# Designing a minibinder for the hydrogenase assembly chaperone HypC/HupF

How can a small helical protein cover a patch of greasy side chains without stranding the charges scattered among them? That is the problem at this site on the hydrogenase assembly chaperone HypC/HupF from Thermoproteaceae, where a helical surface mixes leucine, methionine and phenylalanine with glutamate and lysine, next to an N-terminal loop bearing a tryptophan. Every structure and binding effect here is predicted by computation, not measured.

Target sequence: MCWAVPAVVLEIDERNSLAYVDIGDGVPRPVVIGISNERINKGDLVMVHAGVIITKLDMDAINQFIEEKKELARELAIMAGDDPEIAVRQVEEEFRRIFETMRKAKEGSKEVVREIW

Starting binder, 66 residues in three helices: SSLREAILFLAFQLFLKNRKAYRAFLRIARRIIKRARDDDDDDGRERVLIRIFLIAMYLYNNDDDD

Modelled complex:
């Protein structure tokens, strides 16, 4: 069974219809840009399936999902007899890492780095 | 990794695949959780988690179509 994976766009190679994305492990991975109805930019959050970007994720929808996931995590923890605040923090930490990666990728595209001998 | 983590993973997969199915899952899961808290049974807690997981899997695999 092949799962969809959220990933942050790090670099774009438009000539080859490729992007390099971070699926959460810090390793840039080449994927095929499988959509043409929207432009993909550095720092975008995308959905990757079978090595192909199949959608660009809307940030308002993602933020709403995060809040819903936090509440579901809380409710499941209470029911299971586990600490609900730890469960919520794990969700918060998961998405905090994603947002930091997105921010860094966007800032990198604006910075000019001189090569130093 | 726990059954709770699997449920949360599938919730995200539903959200990505089919927003209608995701919303249905949330409504069903919350109703089941509320009822389970009222009945408070240690052995029943795992069975409730399994039920929620199976509902998520069912909705994920049956993205059809009414």

Each design is compared with the parent, meaning the best design up to that point. Swaps are always in the binder, and target residues are identified as such.

## 1. F25→L

What happens when F25→L replaces a ring in helix 2 with a branched chain? The calculation strongly disfavors it. F25 only grazes target L72, and leucine makes no lasting target contact. Elsewhere, some packing is gained, but binder R30 loses its salt bridge to target E75, and binder R45 its hydrogen bond to the backbone of target M79. The ring may act indirectly, by supporting the binder's shape.

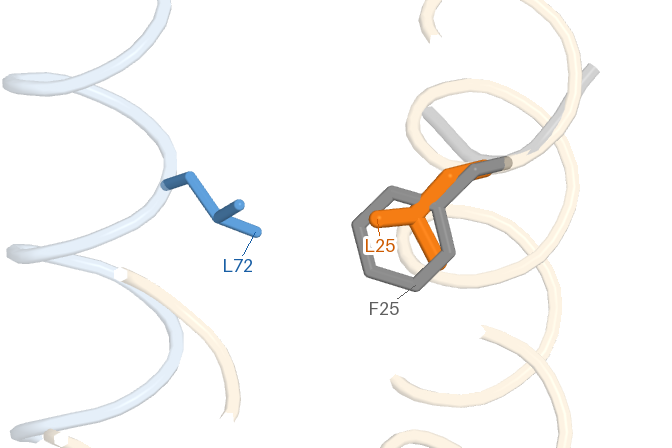
F25→L beside target L72, with the old side chain gray, the new one orange and target residues blue. Here and below, any dashes link polar atoms that lie close in one sampled model; the text counts only contacts that most of the models share.

## 2. F25→G

How does F25→G, which removes the side chain altogether, fare? It is predicted to weaken binding greatly. The model can no longer place the binder reliably on the target. Glycine fills no space and tends to destabilize helices, which fits a structural role for F25.

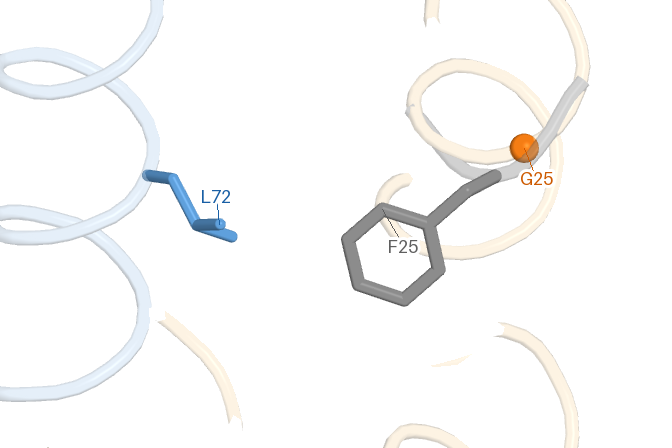
F25→G near target L72.

## 3. R4→A

What does R4→A do near the start of helix 1? The calculation favors it, and this design becomes the parent. Arginine lies against target L76, A77 and D82, forming a salt bridge with the last. Alanine keeps only target L76, while the backbone of binder S1 now hydrogen-bonds to target D82. Binder R37 also replaces R30 as the partner of target E75.

A small, helix-friendly residue may let this end settle more comfortably, and exposed salt bridges often contribute little because water competes for both charges.

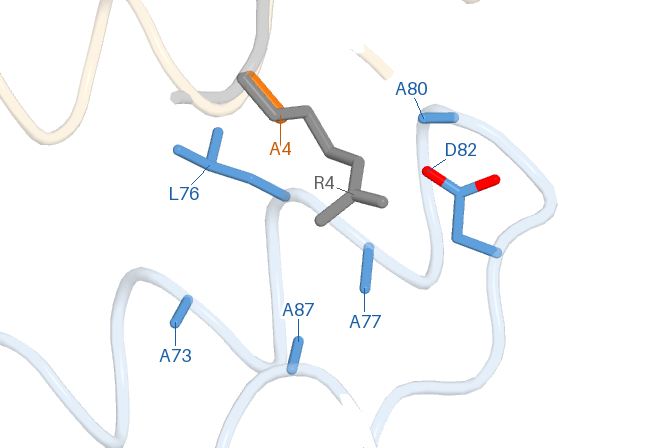
R4→A among target L76, A77, A80 and D82.

## 4. F9→Y

What follows when F9→Y adds a hydroxyl in helix 1? Predicted binding weakens sharply. Either ring rests on target W3, but binder L16 loses target A4 and binder A36 loses target M79. The hydroxyl may be hard to accommodate, though the contacts at position 9 do not explain the penalty.

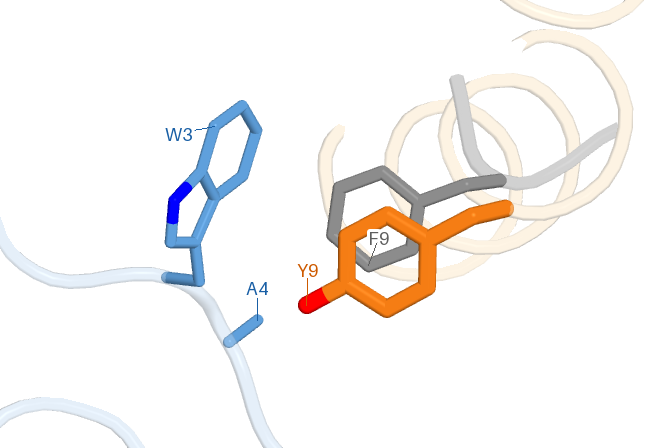
F9→Y beside target W3 and A4.

## 5. D39→N and N61→L

How do D39→N in helix 2 and N61→L in helix 3 perform together? The calculation sees little difference, so the parent stays. Position 39 has no stable target contact either way. L61 brushes target M1, which asparagine does not, while binder I33 slips off target M79.

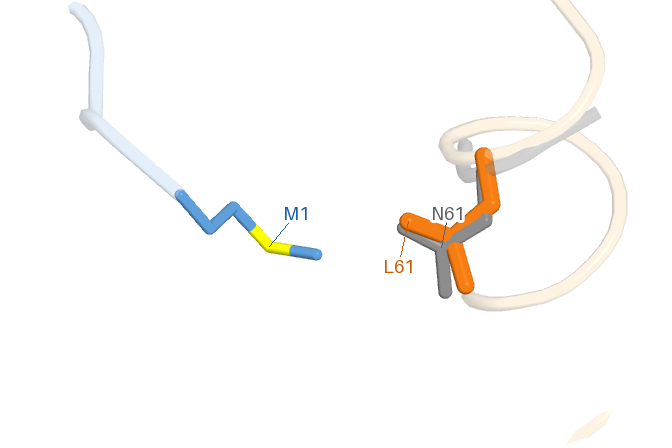
N61→L near target M1.

## 6. F9→Y and R19→A

What happens when F9→Y is paired with R19→A in helix 2? The pair is heavily disfavored by the calculation. Tyrosine again sits against target W3, and alanine gives up the arginine's faint contact with target A61. Since F9→Y alone carries a large penalty, this design says little about position 19.

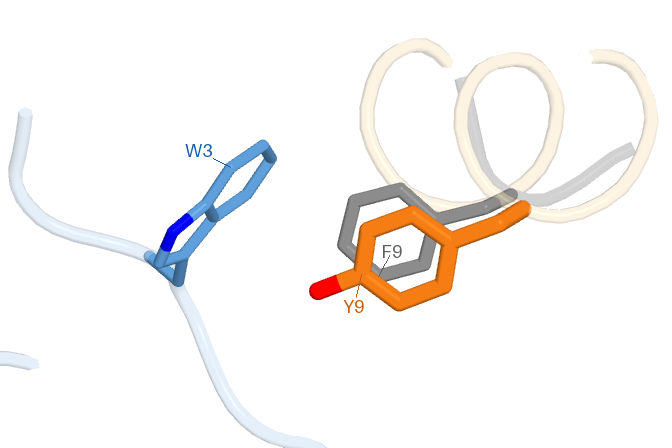
F9→Y next to target W3.

## 7. F25→L

How does F25→L behave in the parent carrying R4→A? Once again, it is predicted to weaken binding greatly. The light touch on target L72 disappears, and binder A36 loses target M79. The penalty appears in both backgrounds although the lost contacts differ, supporting the inference that the ring helps organize the binder.

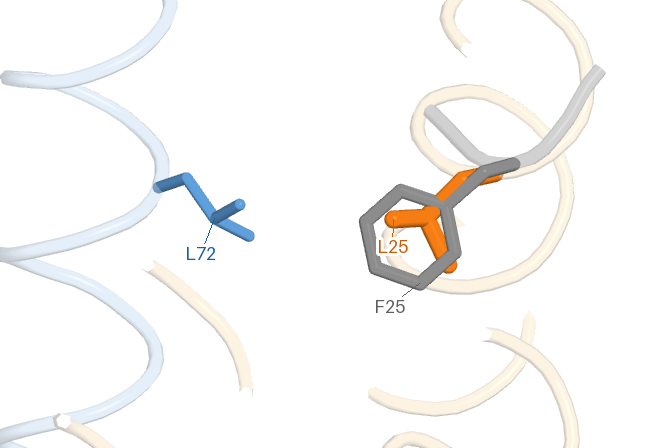
F25→L alongside target L72.

## 8. D39→N

What does D39→N do by itself? Predicted binding is essentially unchanged, and the swap is not kept. Neither the acid nor its neutral amide holds a target contact, so the charge at this spot in helix 2 seems to matter little.

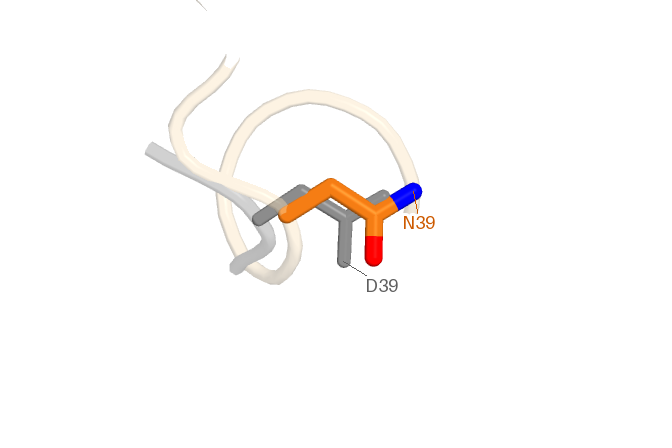
D39→N, with no target residue near enough to draw.

## 9. F9→K

How does F9→K, a flexible cation in place of a ring, compare? The calculation disfavors it, though less severely than tyrosine. Lysine only skims target W3, binder Y60 loses that tryptophan too, and binder R23 loses its salt bridge to target E68. Phenylalanine probably offers the better nonpolar surface, but the contacts leave unexplained why lysine costs less than tyrosine.

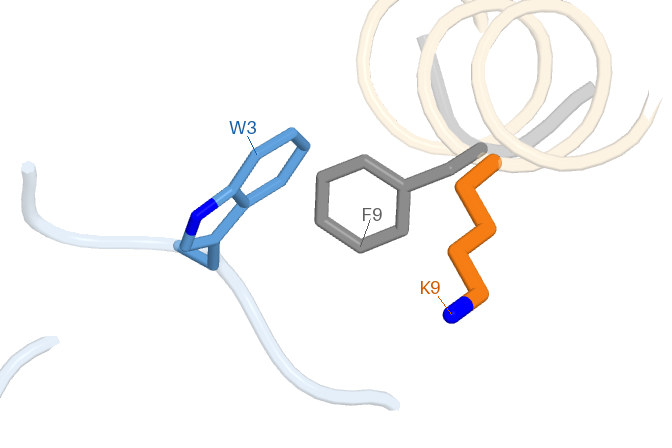
F9→K beside target W3.

## 10. N61→L and D63→N

What comes of combining N61→L with D63→N in the loop after helix 3? The pair is predicted to strengthen binding, and both swaps join R4→A in the new parent. Neither position engages the target consistently before or after, and binder L16 loses target A4, so contacts do not account for the gain.

Leucine suits a helix better than asparagine, and D63→N trims the tail's negative charge. N61→L makes no clear difference in design 5, but D63→N is never tested alone, so the credit stays with the pair.

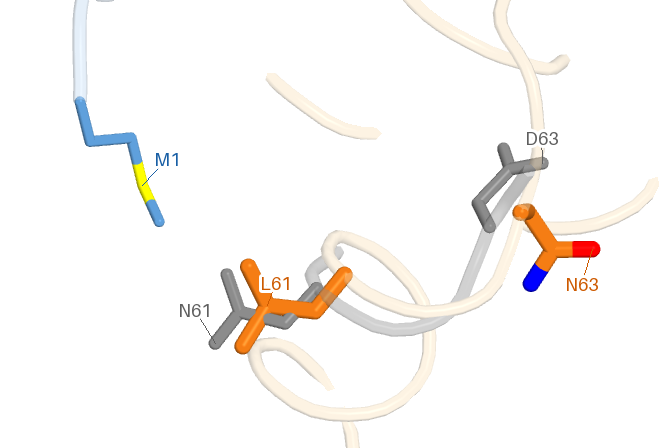
N61→L and D63→N, with target M1.

## 11. A36→Q

What is the effect of A36→Q, a longer, polar side chain in helix 2? The calculation is about neutral, and alanine stays. Both residues lie against target M79, suggesting that this position has room for an amide but no particular use for one.

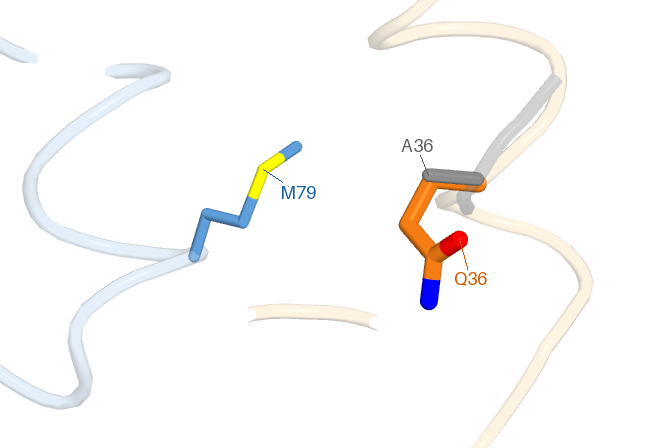
A36→Q against target M79.

## 12. Y22→R and M57→Q

How do Y22→R in helix 2 and M57→Q in helix 3 fare? Together they are predicted to weaken binding drastically. In the parent, Y22 packs against target F65 and E68 and hydrogen-bonds to that glutamate, while M57 grazes target W3. The new design has no dependable bound arrangement. Losing the tyrosine's dual role is a plausible cause, but M57→Q could also disturb the binder.

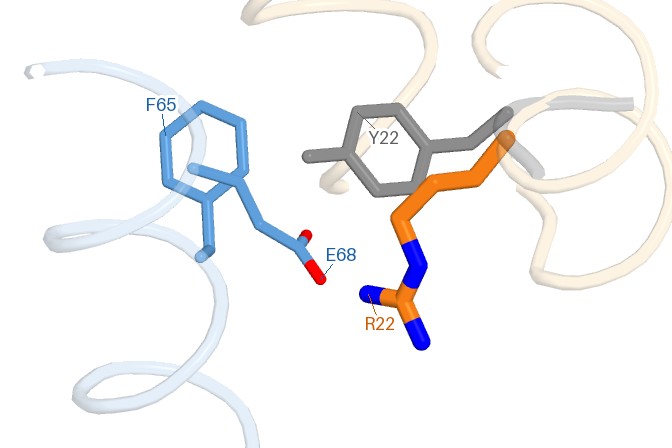
Y22→R near target F65 and E68, with the variant laid onto the parent's pose.

## 13. A11→L

What happens when A11→L adds bulk to helix 1? Predicted binding stays about level, so the parent is retained. Alanine just reaches target F65 and L72, whereas leucine packs against both and against target K69. There is evidently room, but fuller contact does not guarantee a better design.

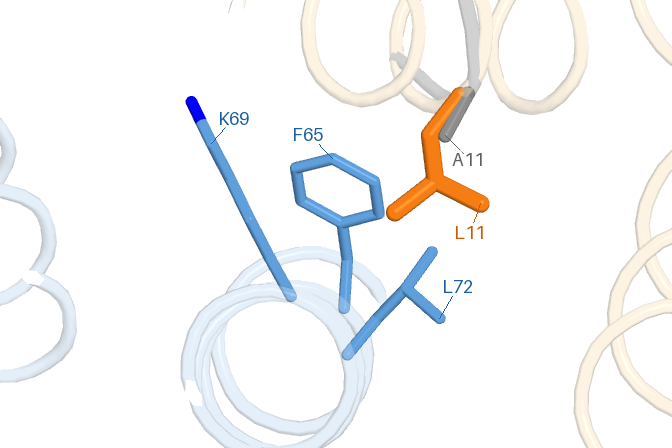
A11→L among target F65, K69 and L72.

## 14. F12→I

What does F12→I, one nonpolar residue for another, do in helix 1? It is strongly disfavored by the calculation. Both side chains contact target P6 and F65, so the identity of the partners does not explain the drop. Shape may: isoleucine branches close to the backbone and cannot supply a broad, flat face to proline and phenylalanine rings.

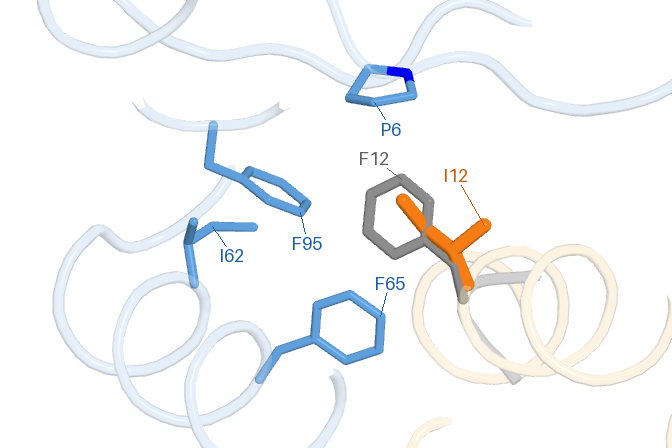
F12→I among target P6, I62, F65 and F95.

## 15. F9→N and R37→L

How does F9→N perform alongside R37→L in helix 2? Binding is predicted to be much weaker. Asparagine loses the phenylalanine's hold on target W3, while position 37 trades its salt bridge with target E75 for packing on target I78 and M79. The result fits the other position 9 swaps, but the two effects cannot be separated.

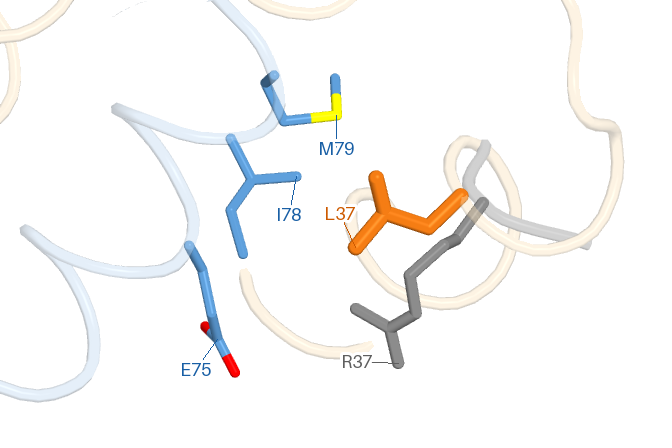
R37→L near target E75, I78 and M79.

## 16. Q13→A and F25→L

What results from Q13→A in helix 1 together with F25→L? The calculation disfavors this design by a wide margin. Q13 rests on target W3 and hydrogen-bonds to the backbone of target A4, and alanine does neither. Leucine again misses target L72. Because F25→L is very costly alone, the glutamine's contribution remains uncertain.

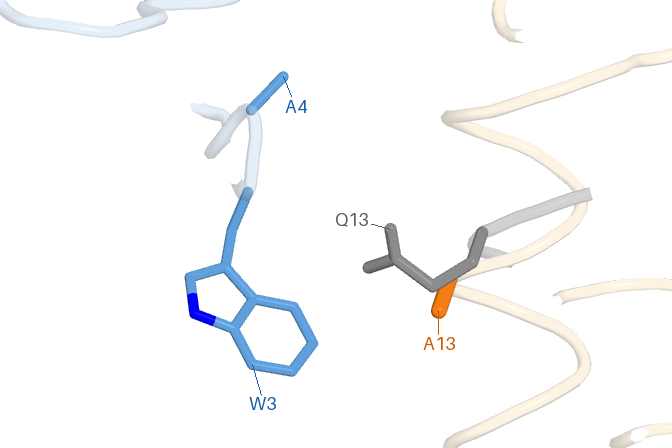
Q13→A beside target W3 and A4.

## 17. F12→G and Q13→A

What happens when the neighboring swaps F12→G and Q13→A shrink the middle of helix 1? They bring a steep fall in predicted binding. Glycine loses target P6 and hardly reaches target F65, while alanine again gives up target W3 and A4. Binder L16 trades target L57 for target P6, and binder L10 leaves target W3. The missing ring could explain much of this, given design 14, but neither swap is isolated.

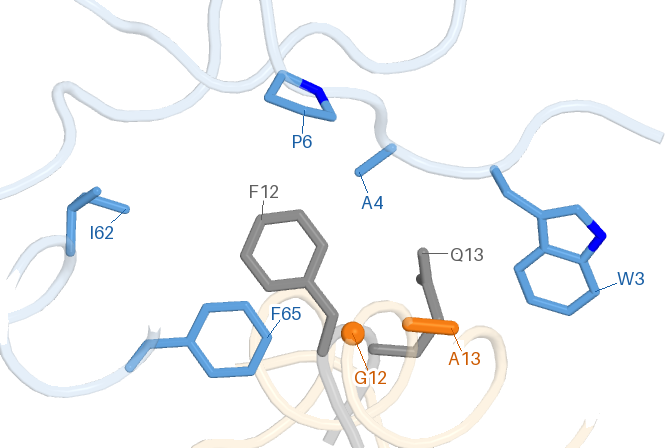
F12→G and Q13→A, with target W3, A4, P6 and F65.

## 18. Y60→H

How does Y60→H, a smaller ring in helix 3, compare? The calculation rates it about equal to the parent, which stands. Both rings pack against target W3. Binder K17 gains a hydrogen bond to the backbone of target C2 and binder L16 regains target A4, while binder Y22 loses its packing on target E68. These shifts may offset one another.

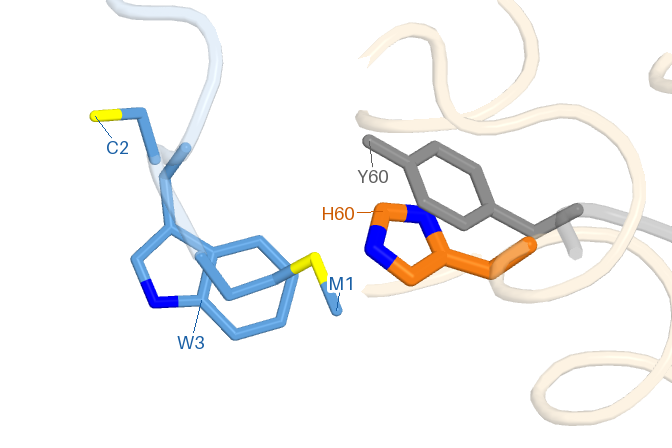
Y60→H near target M1, C2 and W3.

## What this target wants from a binder

The best design overall is design 10, carrying R4→A, N61→L and D63→N. The calculation strongly favors it over the start and models its interface with confidence.

Final sequence: SSLAEAILFLAFQLFLKNRKAYRAFLRIARRIIKRARDDDDDDGRERVLIRIFLIAMYLYLNNDDD

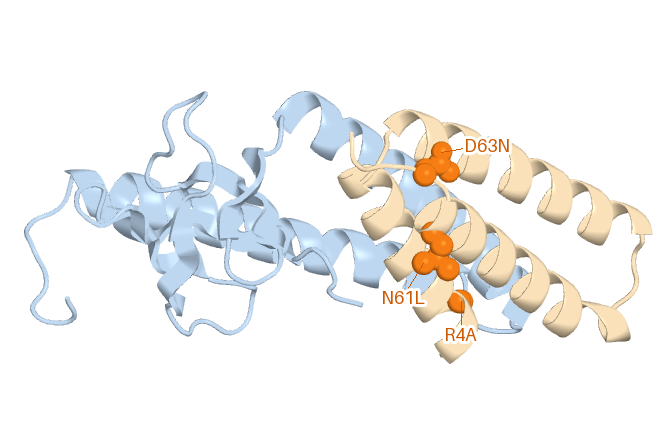
The final complex, with the target pale blue, the binder pale orange and side chains that differ from the start as orange spheres.

The predictions favor a largely nonpolar helix 1. Binder L8 lies along target K69, L72, A73 and L76, F15 meets target A61, I62 and F65, and L16 covers target M47 and L57, though none of these is varied. Phenylalanine is preferred at binder position 9, against target W3, and at 12, against target P6 and F65. It is also preferred at 25, despite scant target contact. Alanine beats arginine at binder position 4.

Polar contacts accompany this packing: binder Q13 to the backbone of target A4, binder Y22 and R23 to target E68, and binder R37 to target E75. They are sensible to keep, although no swap tests them singly. Binder A36, R45, V48 and L49 surround target M79.

Binder positions 11, 36, 39 and 60 tolerate the swaps tried, and L61 with N63 is favored as a pair. Above all, the predictions argue against replacing F9, F12 or F25, even with residues that look chemically similar.